# Shaping a minibinder against a DUF6226 family protein

A tryptophan on a strand of the target, a DUF6226 family protein from Nocardioides, offers its broad ring to the binder. An aspartate-bearing loop lies beside it, and a tyrosine and another tryptophan form a separate aromatic patch. The design is an 86-residue minibinder. All structures and effects on binding described here are computed, not measured.

Target sequence: MGTFNWDWANGGPPDAAYSRVTRDLAAVCADFVAWLDRLPGELGATYDCSTSVDGGVTTITPSDRAASPLRLERREHDGGGTIVVVGFGRQCSEWVTDCLCDACDGDSAEFIEAAEDLVAVVTGGFDEFRRDHEEGYLAQGRGGASSSGPGVTGEFFEVTWTPWRRR

Starting binder sequence: MKKFKNKDNIGYYLYLELVRLVYKDGNASPTKVIRRVGKILGKSPSELSVKIKKKAEQSYYLISQTDDEEKILEIIEELLEVIEEN

Each trial applies one or more swaps to the parent sequence, the best binder so far, and is compared with it.

## The Asp98 loop, the aromatic patch and the rim

Trial 1 changes serine 44 to proline in a binder loop, where the serine rests on the target's Trp95 and hydrogen-bonds to Asp98. The ranking is about level, and the parent sequence stays. Pro44 keeps the ring contact but has no hydroxyl for Asp98, which suggests that this bond alone is dispensable.

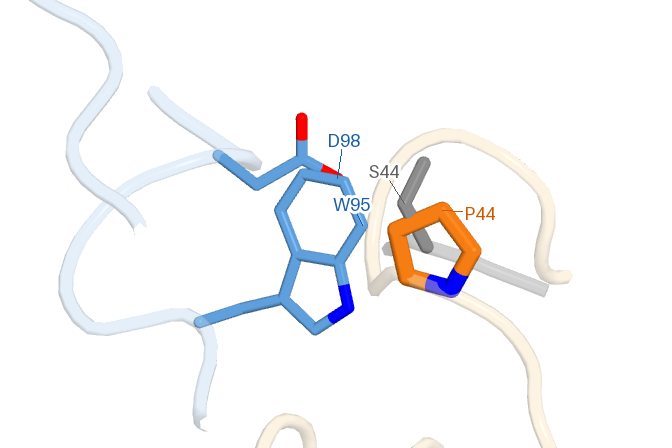
Serine 44 to proline beside target Trp95 and Asp98, with the old side chain gray, the new one orange and target residues blue. Only one of the repeated predictions is pictured each time, with dashes for its possible hydrogen bonds; some don't hold up in repeat predictions, and the text doesn't count them.

Trial 2 changes lysine 54 to glutamine in binder helix 4. The lysine lies against the target's Trp8 and Tyr18, hydrogen-bonds to the Pro13 backbone and forms a salt bridge with Asp15. The result is a predicted loss. Gln54 touches Tyr18 and hydrogen-bonds to Asp15, but gives up Trp8 and Pro13. Lysine's reach and charge probably both matter.

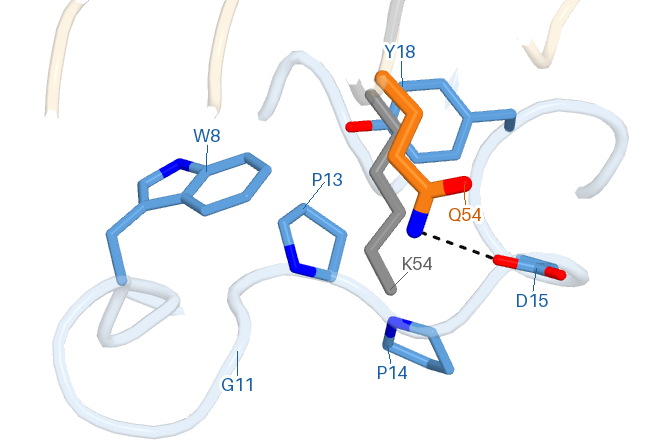
Lysine 54 to glutamine, with target Trp8, Pro13, Asp15 and Tyr18.

Trial 3 combines glutamate 17 to aspartate in helix 2 with lysine 53 to aspartate in helix 4. The glutamate grazes the target's Ser146, and the lysine leans on Tyr18. This design ranks far worse. It cannot be placed reliably on the target, so there are no new contacts to read, and neither swap can be singled out.

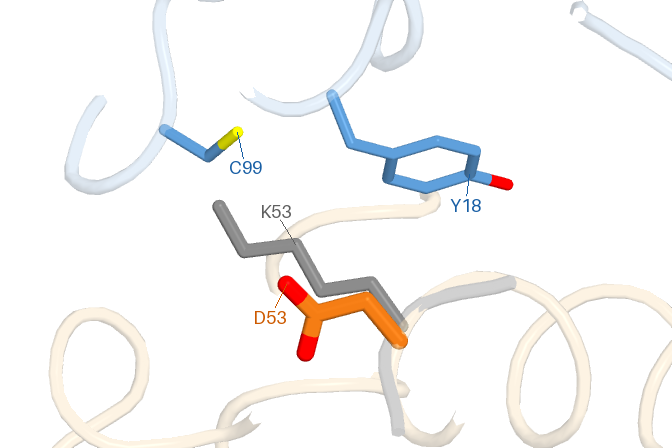
Lysine 53 to aspartate, with target Tyr18 and Cys99.

Trial 4 changes lysine 53 to isoleucine, at the same contact with target Tyr18. It ranks worse. Ile53 still meets the ring, but the binder's Ser44 and the backbone of its Ser46 lose hydrogen bonds to target Asp98. Nonpolar contact alone seems not to replace what lysine supplies.

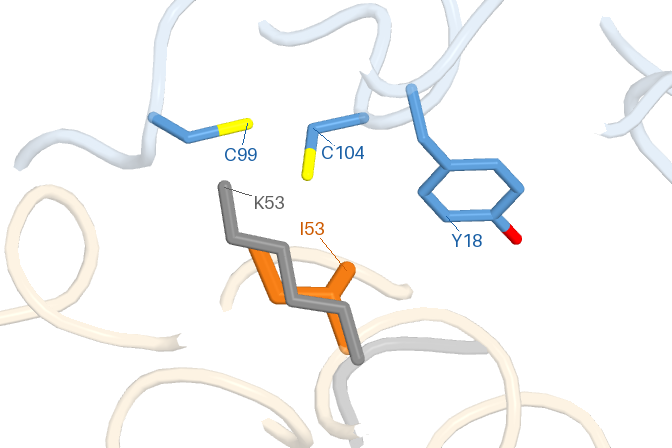
Lysine 53 to isoleucine, with target Tyr18, Cys99 and Cys104.

Trial 5 changes aspartate 8 to glutamate in a binder loop, where the aspartate touches and hydrogen-bonds to target His133. The prediction hardly moves, and the swap is not kept. Glu8 makes the same contacts, so either length of acid appears to serve.

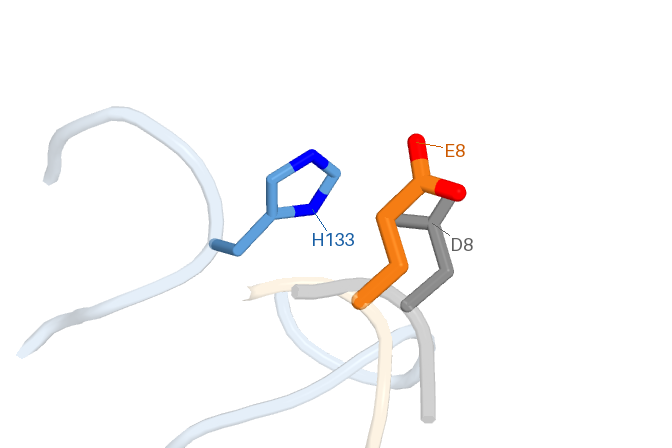
Aspartate 8 to glutamate, with target His133.

## Helix 3 along the Trp95 strand

Trial 6 pairs serine 29 to threonine, in a loop, with arginine 35 to asparagine, in helix 3. The serine hydrogen-bonds to target Glu110, while the arginine only skims Trp95, Val96 and Ala114. The pair brings a predicted gain and enters the parent sequence.

Thr29 keeps the bond and adds packing against Glu110, to which binder Thr31 now also bonds. Asn35 settles on Trp95 and hydrogen-bonds to its backbone. A short amide plausibly suits this strand, and threonine's methyl adds contact surface, but the credit cannot be divided.

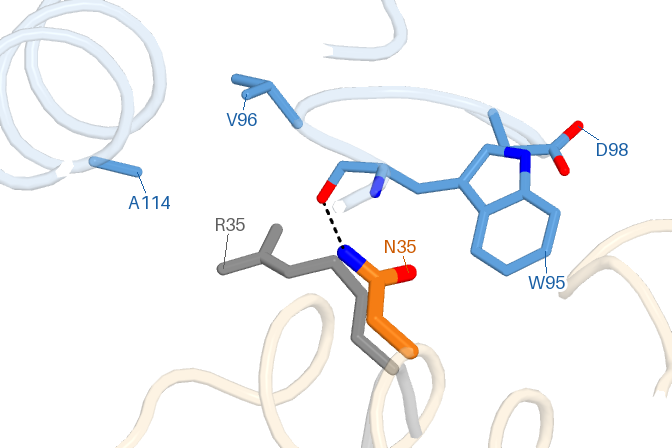
Arginine 35 to asparagine, with target Trp95, Val96, Asp98 and Ala114.

Trial 7 changes arginine 36 to histidine in helix 3 and proline 45 to lysine in the following loop. In this parent sequence, the arginine brushes the target's Glu94 and Ala145 through Ser147, and the proline sits on Trp95 and Asp98. A large predicted loss follows. His36 makes only faint contact. Lys45 forms a salt bridge with Asp98 and touches Cys99 but leaves Trp95, while binder Thr29 and Thr31 release Glu110. The new charge pair apparently cannot offset these losses, though either swap could be responsible.

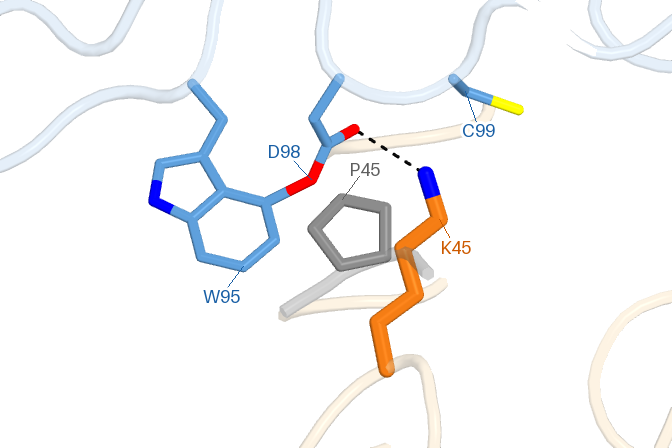
Proline 45 to lysine, with target Trp95, Asp98 and Cys99.

## Tyr18 and the edges of the site

Trial 8 changes lysine 53 to leucine, where helix 4 meets target Tyr18. The design ranks far worse. Leu53 holds the ring, but binder Ser44 loses its bond to target Asp98 and binder Pro45 its packing there, and new contacts from binder Arg20 and Thr31 do not compensate. As with isoleucine, removing the flexible, charged side chain may shift how the binder sits.

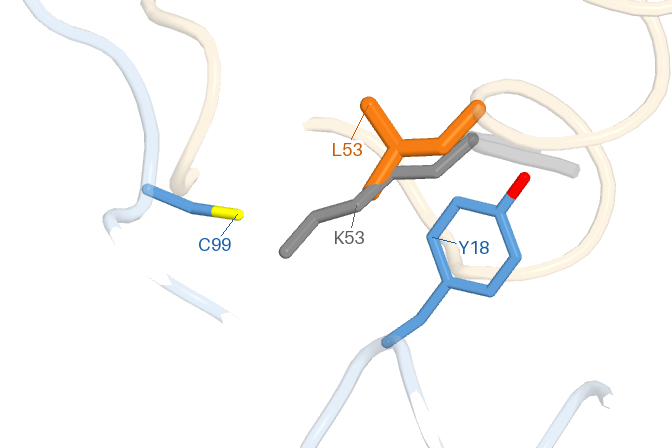
Lysine 53 to leucine, with target Tyr18 and Cys99.

Trial 9 repeats aspartate 8 to glutamate, in a parent sequence where this loop residue merely grazes target Pro150. The ranking is essentially unchanged, and aspartate stays. Glu8 reaches target His133 with packing and a hydrogen bond, suggesting that this rim contact is worth little.

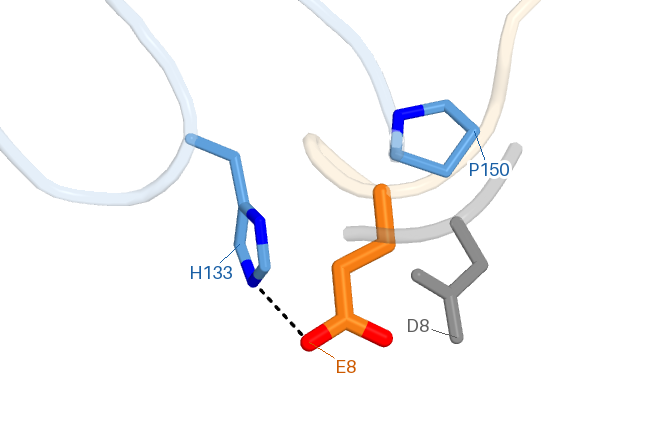
Aspartate 8 to glutamate, with target His133 and Pro150.

Trial 10 changes arginine 20 to proline in helix 2, where the arginine has only glancing contact with target Ser146. This is a predicted loss. Pro20 makes no lasting target contact, and binder Ser44 loses its bond to Asp98. Proline lacks a backbone amide hydrogen, so a disturbed helix is a likely cause.

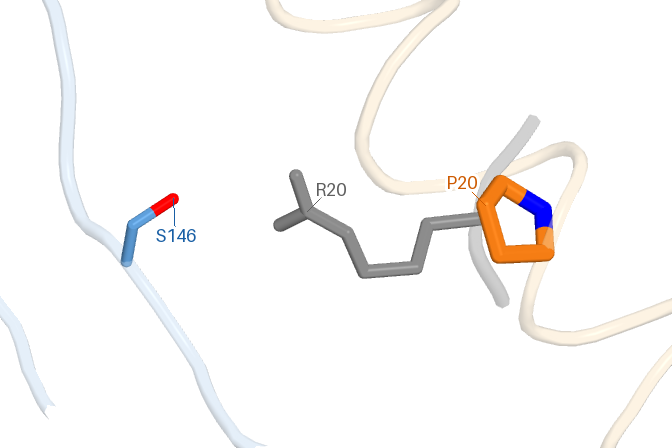
Arginine 20 to proline, with target Ser146.

## From Glu110 across to Trp8

Trial 11 combines threonine 31 to tyrosine in helix 3 with serine 46 to asparagine in a loop. The old residues hydrogen-bond to the target's Glu110 and Asp98, respectively. The pair ranks worse. Tyr31 spreads over target Trp95, Thr97, Asp98 and Cys99, while Asn46 scarcely reaches Trp95. Both original bonds disappear, as do those of binder Thr29 and Ser44. Added bulk may displace these small polar contacts, though neither swap is tested alone.

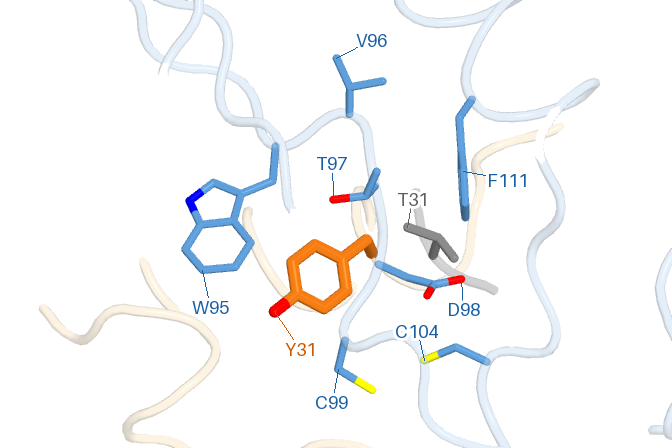
Threonine 31 to tyrosine, with target Trp95, Thr97, Asp98 and Cys99.

Trial 12 changes lysine 53 to arginine and lysine 54 to arginine in helix 4. Both lysines lie on target Tyr18, and Lys54 also engages Trp8, Pro13 and Asp15. The outcome is a predicted loss. The arginines keep those contacts and add bonds to the target backbone at Tyr18 and Gly11, but binder Thr29 and Thr31 lose their bonds to Glu110, and Ser44 its bond to Asp98. The larger charged groups may fit locally at the expense of the fit elsewhere.

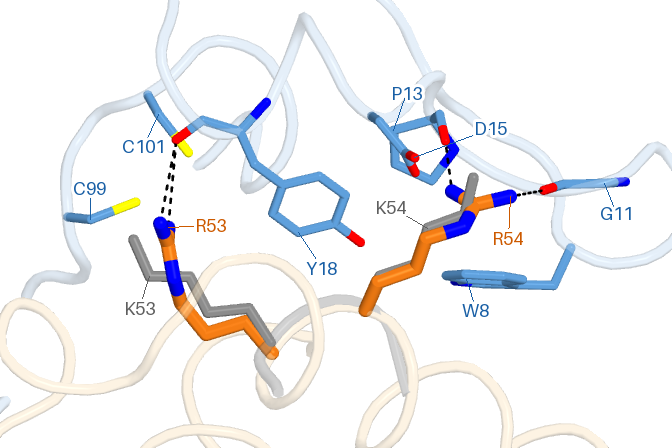
Lysine 53 to arginine and lysine 54 to arginine, with target Trp8, Gly11, Pro13, Asp15 and Tyr18.

Trial 13 changes lysine 43 to glutamine, at a loop position that just brushes target Trp95. The design ranks better and becomes the parent sequence. Gln43 is equally peripheral, so its own contacts do not explain the result. Elsewhere, binder Asn35 gains a bond to the target's Val96 backbone, and binder Lys39 and Ser46 press against Glu94 and Asp98, respectively. The benefit may be indirect, through closer seating of these neighbours.

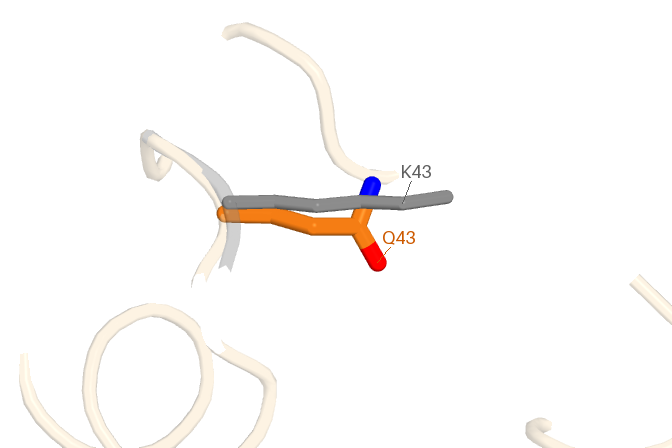
Lysine 43 to glutamine, with no target residue near enough to be drawn.

Trial 14 changes glycine 38 to isoleucine in helix 3, where the glycine has no consistent contact with the target. The predicted loss is large. Ile38 has none either, yet binder Asn35 loses its bond to Val96, and Ser44 and the Ser46 backbone lose theirs to Asp98. A branched side chain probably crowds the helix and adjoining loop.

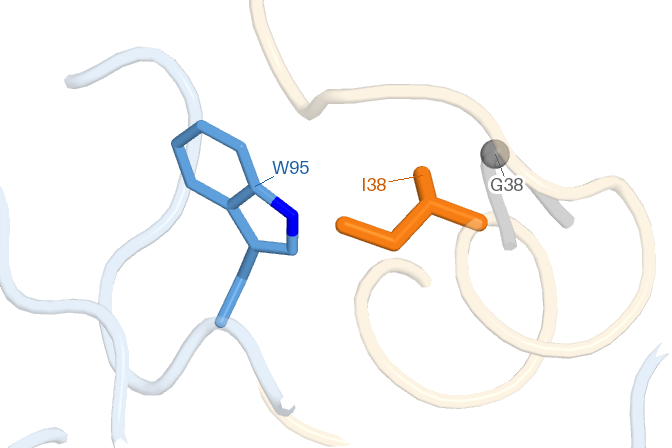
Glycine 38 to isoleucine, with target Trp95.

Trial 15 changes glutamate 57 to glutamine in helix 4. The glutamate lies against the target's Trp8 and Tyr18 and hydrogen-bonds to the tyrosine. The swap gives a predicted gain and is carried forward. Gln57 retains the Trp8 contact and the Tyr18 bond but adds no contact. A neutral amide may be cheaper than a carboxylate to shield from water beside these rings.

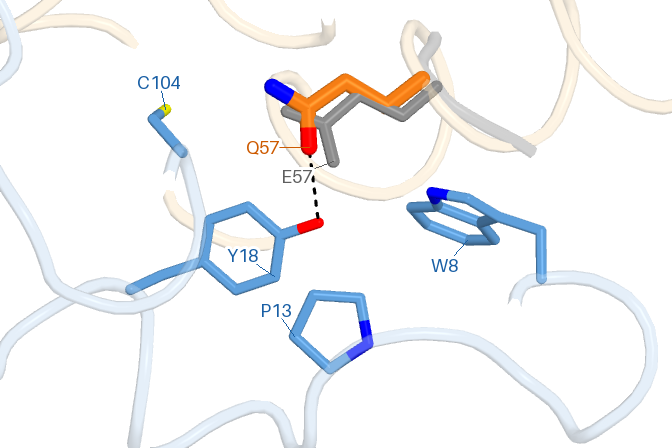
Glutamate 57 to glutamine, with target Trp8, Pro13, Tyr18 and Cys104.

## The whole interface

The best design comes from trial 15 and ranks far better than the start, with a confidently predicted interface. It carries serine 29 to threonine, arginine 35 to asparagine, lysine 43 to glutamine and glutamate 57 to glutamine.

Final binder sequence: MKKFKNKDNIGYYLYLELVRLVYKDGNATPTKVINRVGKILGQSPSELSVKIKKKAQQSYYLISQTDDEEKILEIIEELLEVIEEN

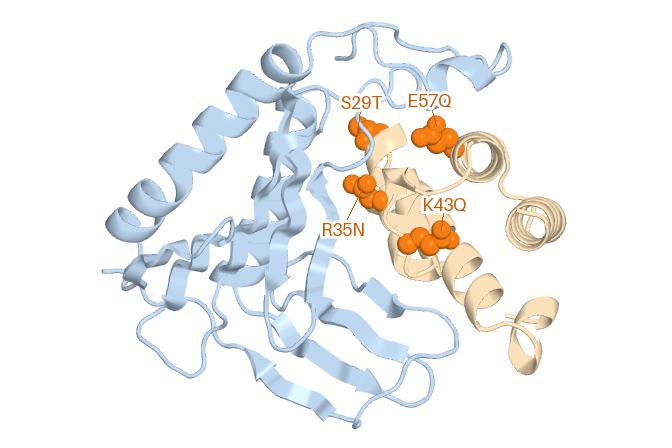
The final complex, with the target pale blue, the binder pale orange and side chains that differ from the start as orange spheres.

At the target's Trp8 and Tyr18 patch, the predictions favor lysines at binder positions 53 and 54, the latter reaching Asp15, and a neutral amide at 57. Along the Trp95 strand and Asp98 loop, they favor compact binder residues: Asn35 for backbone bonds, Pro45 for packing and Ser46 for the carboxylate. Threonines at 29 and 31 supply hydroxyls to target Glu110. The evidence for these compact residues and threonines comes from paired swaps. Binder Arg36 and Lys39 form salt bridges with target Glu94 in the final model, and glutamine is preferred to lysine at 43.

The predictions disfavor branched hydrophobic residues at 53, arginines at 53 and 54 together, bulk at 38 and proline at 20 in helix 2. Extra contacts do not pay off when the hydrogen bonds around the target's Asp98 and Glu110 come apart with them.